Client: The target is an ArsR family transcriptional regulator from Pseudomonas: MLPLTALANSDRLRLLYLLSQGERNGSDLESMLGIQQPTLSQHLTVLRREELVKTRREGRQVFNRISTPAALAVIQTLYDQFCAGEAP

The starting minibinder is: MPLSERERDEMLRFGERVARAGDDEELERLGYSEKSRRRIRRARRALLEALAEALVRRRVEARGYSEEEARRRTRESNERPDRELA

A model of the two together, with the target as the first chain:
């Protein structure tokens, strides 16, 4: 069993699921998840260090995206396997 | 394969449940049964294990690390406390 403390943070997992929907700048992430600075920046730094997220610059904006196709596939597969039986 | 808007919303709600599975008391307060909480916790563990393996493989393939070194770096990163973040 691999210990996964850095990836087990609830806010970082929320970021990964949101970014699986498409790339987002920091302002979008703050508003959609309710995570304020500097906490959001700290989480993104961890995700970039783990190479789960990459950034690109467009003018003065920085966009974040999932950079690991295997991770995106895992997120989508887990949704398919577990969501069908989980009515609220 | 692109998801419909409905499927994207369902995926995000599922992601919130998986993210909260680290706090079993919260899932219980939200009304999830023990059976559902076990399924959600299992999904979380599977996600985290699969992500760790993907990172190991990426470090081997993209960075030229040996598999042993890649696993060591993945463990170290996962065990690093959040207090080291600026």

Where is the site?

Consultant: It spans the target's N-terminal region, a stretch around Glu50 and the C-terminal helix. All structures and binding changes here are computed, not measured. The starting binder has no reliable placement.

Client: If we change binder Asn78 to Phe, with no settled contacts yet, does it hold the target differently?

Consultant: Not really; predicted binding is about the same. The binder still finds no clear position, so we keep the original.

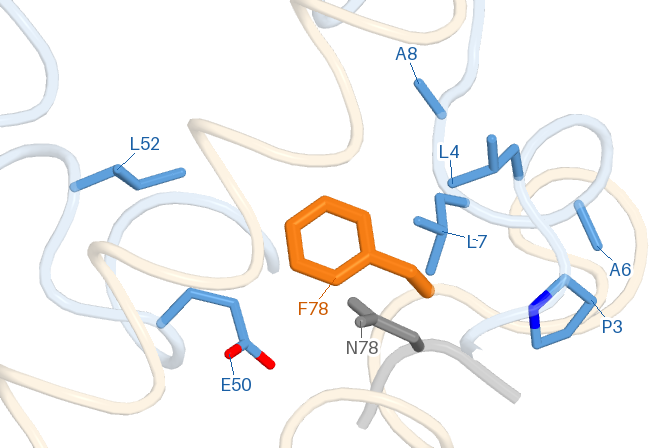
Binder Asn78 to Phe, old side chain gray and new orange, with target Ala6, Leu7 and Glu50 in blue. Here and below, any dashes link polar atoms that lie close in one sampled model; the text goes by what most predictions agree on, which may be fewer bonds.

Client: What verdict would you give Ala54 to Ile, in the binder's third helix, also without defined contacts?

Consultant: Very favourable; predicted binding rises sharply, making this the current lead. The binder settles, with Ile54 against target Ala70 and Ala71. Those small residues probably leave room for a larger hydrophobic anchor.

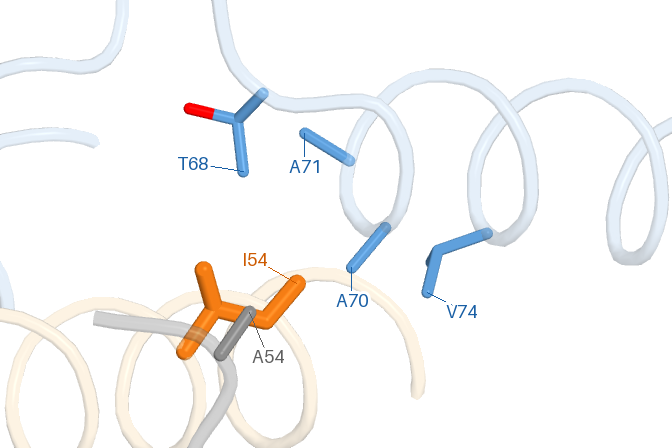
Ala54 to Ile, with target Ala70, Ala71 and Val74.

Client: Phe14, in the first helix, touches target Tyr17, Leu78, Tyr79, Phe82 and Cys83. Will Phe14 to Val engage more strongly?

Consultant: No, far less strongly in the prediction, and the placement becomes uncertain. Valine is probably too short to fill this largely aromatic pocket.

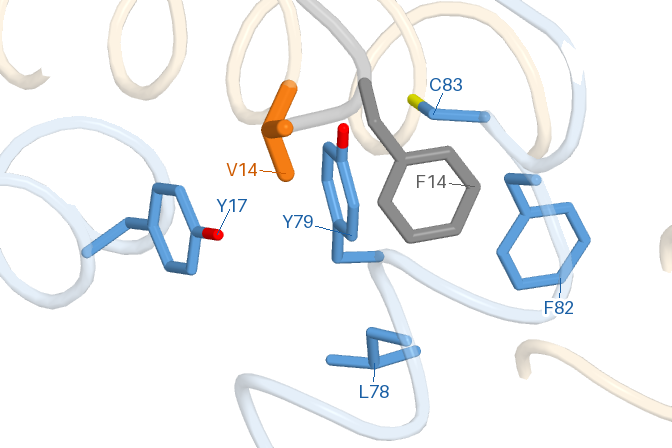
Phe14 to Val, with target Tyr17, Tyr79 and Phe82.

Client: In the third helix, Arg42 rests on target Phe82 and Arg45 has no lasting partner. Do Arg42 to Leu and Arg45 to Met together alter the hold?

Consultant: Not appreciably, as modelled, so neither stays. Leu42 still meets Phe82 and Met45 remains unpartnered, suggesting that neither charge is essential.

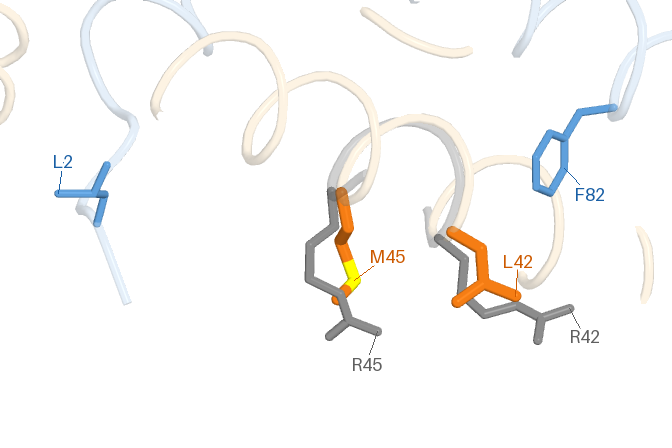
Arg42 to Leu and Arg45 to Met, with target Leu2 and Phe82.

Client: First-helix Glu16 forms a salt bridge with target Arg14. Your verdict on Glu16 to Asn?

Consultant: Unfavourable; computed binding drops. Asn16 hydrogen-bonds to Arg14, but the shorter, neutral side chain gives up the charge pairing, which likely explains the loss.

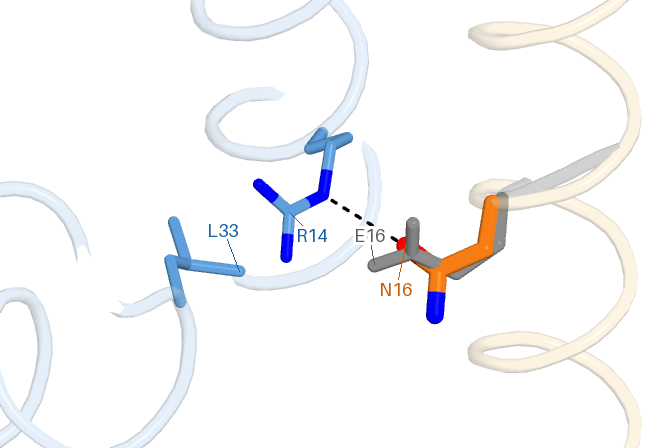
Glu16 to Asn, with target Arg14 and Leu33.

Client: Third-helix Arg63 makes a salt bridge with target Glu51. Will Arg63 to Asp bind more strongly?

Consultant: No, about as strongly by prediction, and Arg63 stays. Asp63 has no persistent contact, so that bridge apparently contributes little.

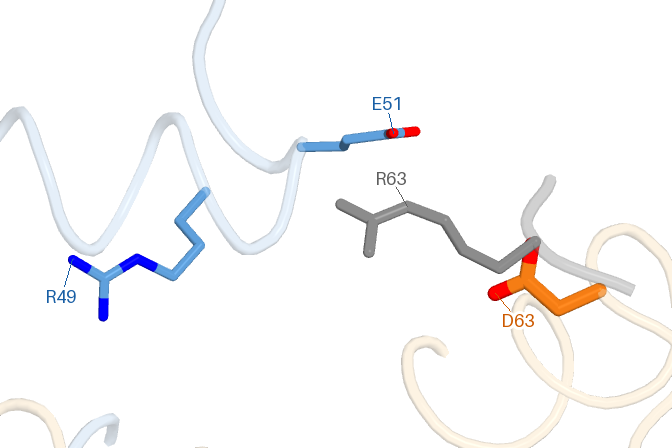
Arg63 to Asp, with target Arg49 and Glu51.

Client: Leu47, midway along that helix, lies against target Tyr17 and Leu78. Does Leu47 to Pro change the grip?

Consultant: Yes, the predicted hold is far weaker, with no dependable placement left. Proline removes much of the hydrophobic side chain and probably disrupts the helix too.

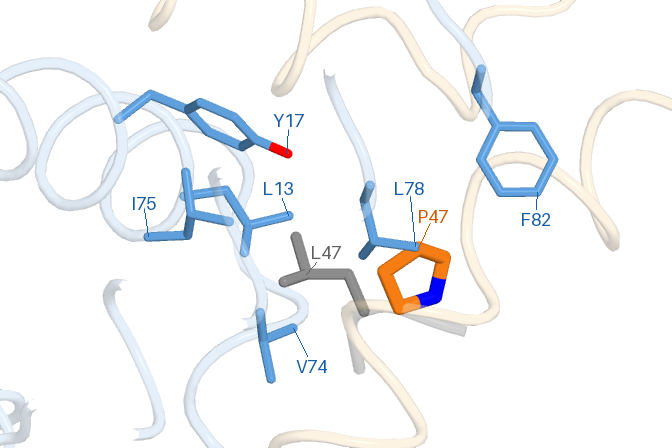
Leu47 to Pro, laid onto the earlier pose, with target Tyr17, Val74 and Leu78.

Client: How would you judge Leu12 to Met? That first-helix leucine touches target Leu18 and Gln21.

Consultant: Neutral; expected binding is flat, so Leu12 remains. Met12 reaches target Arg14, Tyr17 and Leu18, while binder Met11 loses target Ile75. It looks like an even trade between similar side chains.

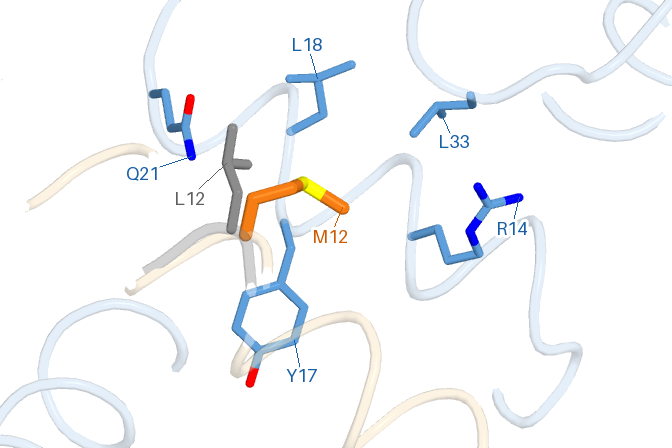
Leu12 to Met, with target Arg14, Tyr17 and Leu18.

Client: Tyr32 sits in a loop without a regular target partner. Will Tyr32 to Trp strengthen engagement?

Consultant: No, modelled binding is much the same. The larger ring finds no steady partner either, and we keep tyrosine.

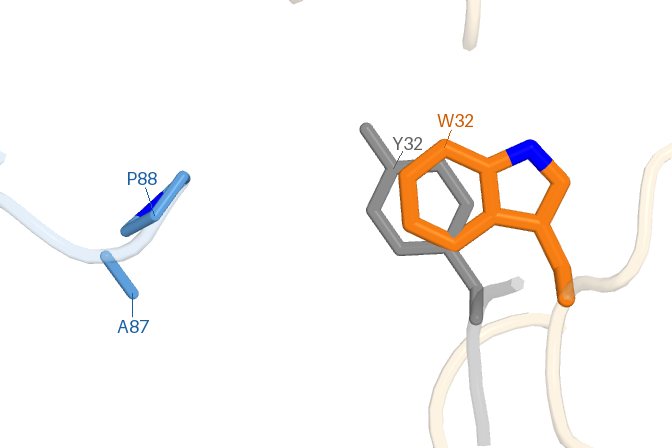
Tyr32 to Trp, with target Ala87 and Pro88.

Client: In the current lead, fourth-helix Asn78 touches target Leu4 and Ala6. Does Asn78 to Phe make a difference on this background?

Consultant: Yes, it is predicted to hold on better and becomes the current lead. The ring nestles among target Ala6, Leu7, Arg12, Val46 and Glu50. The same mutation did little before, so it probably pays only once Ile54 has settled the binder.

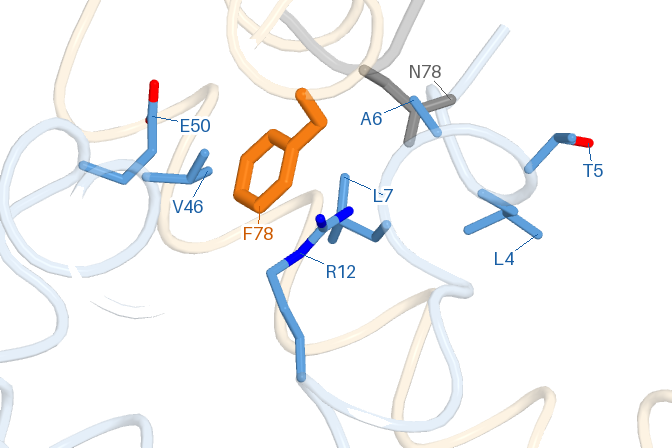
Asn78 to Phe, with target Ala6, Leu7, Arg12 and Val46.

Client: First-helix Ala19 touches target Ser10 and Arg14, its backbone hydrogen-bonding to Ser10. Third-helix Ala43 touches target Phe82. Your verdict on Ala19 to Ile with Ala43 to Val?

Consultant: Very unfavourable; computed binding falls steeply. The binder shifts, putting Ile19 on target Leu4, Leu7, Ala8 and Leu13, and Val43 on target Gln81. Crowding is plausible, but neither mutation can be blamed alone.

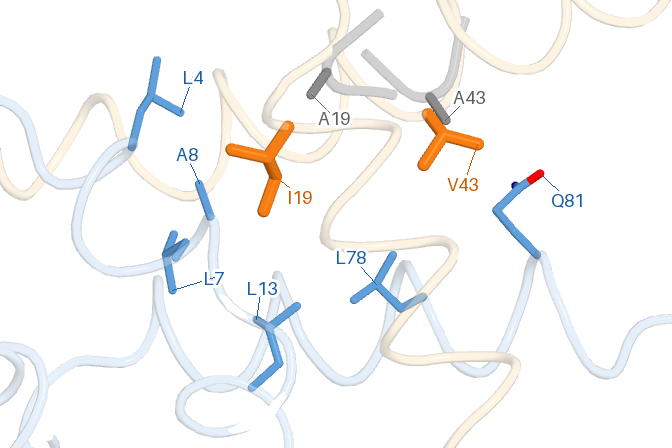
Ala19 to Ile and Ala43 to Val, the old binder laid onto the new pose, with target Leu7, Leu13 and Gln81.

Client: Third-helix Leu55 leans on target Leu52. Will Leu55 to Ser engage more strongly?

Consultant: No, less strongly, the prediction says. Ser55 hydrogen-bonds to target Glu50, while binder Arg58 loses its bond to that residue's backbone. The new polar contact seems a poor substitute for hydrophobic packing.

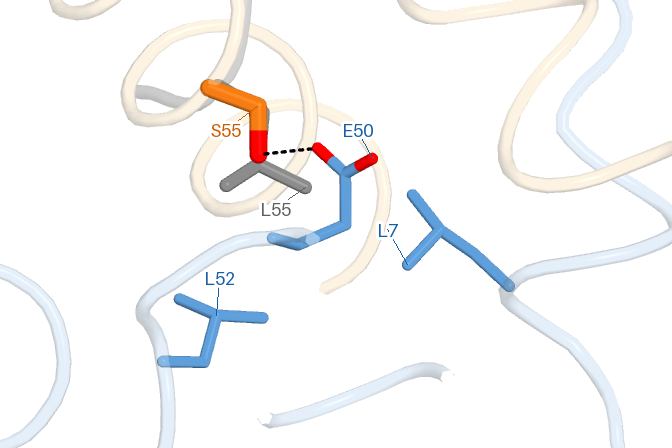
Leu55 to Ser, with target Glu50 and Leu52.

Client: First-helix Arg8 lies against target Gln21. Does Arg8 to Tyr affect the hold?

Consultant: Yes, the modelled hold weakens. The binder sits differently, with Tyr8 on target Tyr17. A bulky ring may suit the original arrangement poorly.

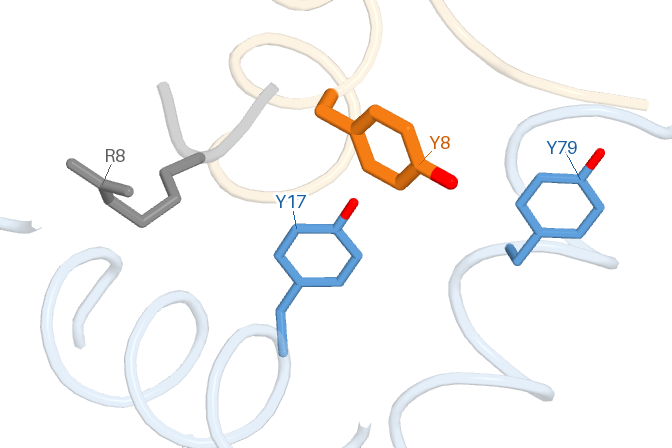
Arg8 to Tyr, the old binder laid onto the new pose, with target Tyr17 and Tyr79.

Client: Leu3, in the N-terminal loop, grazes target Gln76 and Tyr79, and third-helix Ala46 touches target Leu78. How do you rate Leu3 to Arg with Ala46 to Leu?

Consultant: Favourable; predicted binding goes up, and both join the current lead. Arg3 only brushes target Gln21, Gln76, Tyr79 and Asp80, while Leu46 covers target Leu78 and Phe82. Fuller hydrophobic packing could explain it, though the pair's effects cannot be separated.

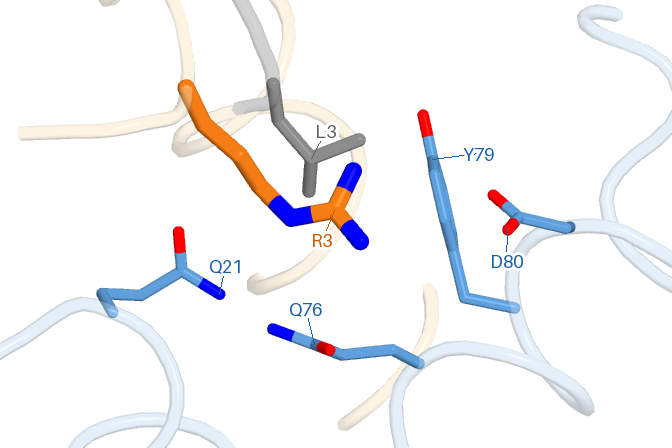
Leu3 to Arg, with target Gln21, Gln76, Tyr79 and Asp80.

Client: Arg8 still meets target Gln21. Will Arg8 to Gln bind more strongly?

Consultant: No, about as strongly in the computation, so Arg8 stays. Gln8 keeps that contact. Given the tyrosine result, a flexible polar side chain seems to matter more than charge.

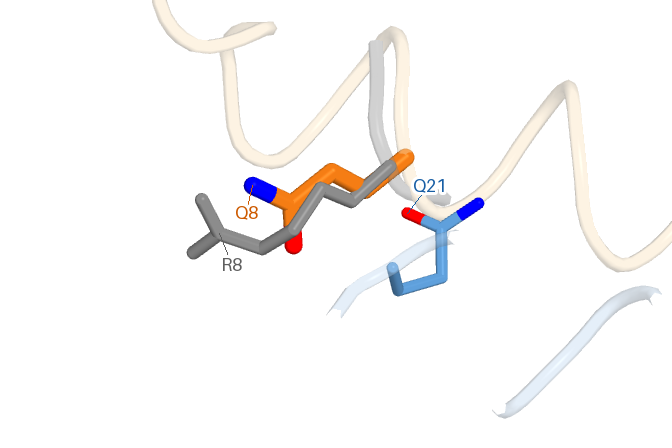
Arg8 to Gln, with target Gln21.

Client: Third-helix Leu48 sits against target Leu7, Ala8 and Leu13. Does Leu48 to Ala change the hold?

Consultant: Yes, it is expected to lose hold. Ala48 reaches only Ala8, probably leaving this hydrophobic patch underfilled.

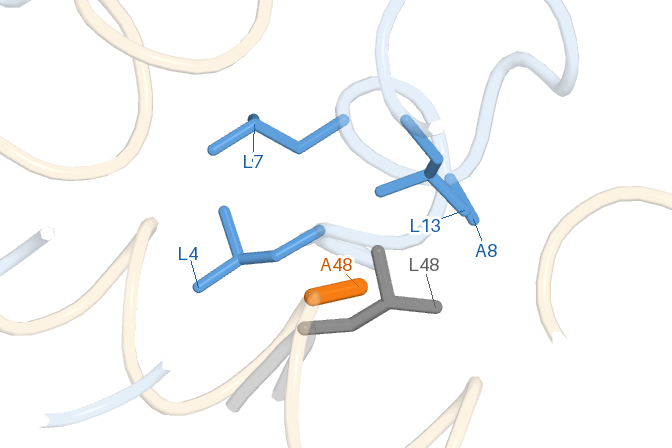
Leu48 to Ala, with target Leu7, Ala8 and Leu13.

Client: Which design is best overall?

Consultant: The one carrying Leu3 to Arg, Ala46 to Leu, Ala54 to Ile and Asn78 to Phe. It has a well-defined modelled interface and far better predicted binding than the start: MPRSERERDEMLRFGERVARAGDDEELERLGYSEKSRRRIRRARRLLLEALAEILVRRRVEARGYSEEEARRRTRESFERPDRELA

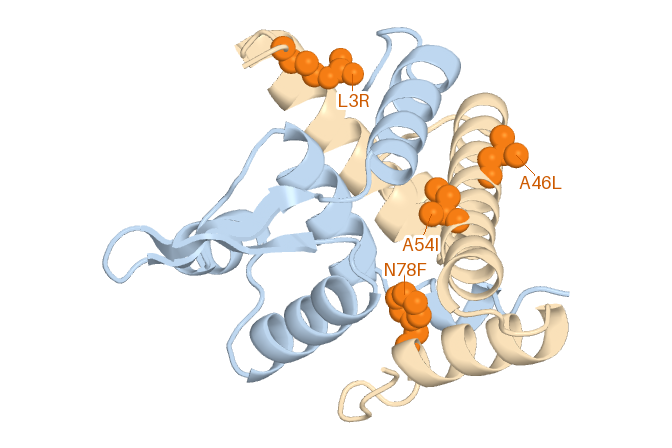
The final complex, target pale blue and binder pale orange, with side chains that differ from the start as orange spheres.

Client: What does this target want from a binder?

Consultant: The predictions favor broad hydrophobic coverage. Binder Phe14, Leu46 and Leu47 cover the patch around target Tyr17, Leu78 and Phe82. Leu48 fills the space by target Leu7 and Leu13, Ile54 sits on target Ala70 and Ala71, and Leu55 meets target Leu52. Binder Phe78 adds an aromatic anchor near target Ala6 and Val46.

They also favor an acidic side chain at binder position 16, facing target Arg14, and a flexible polar one at 8. Binder positions 12, 32, 42, 45 and 63 tolerate the changes tried. Avoid shrinking the hydrophobic anchors, putting proline in the third helix, placing tyrosine at 8, or enlarging Ala19 and Ala43 together.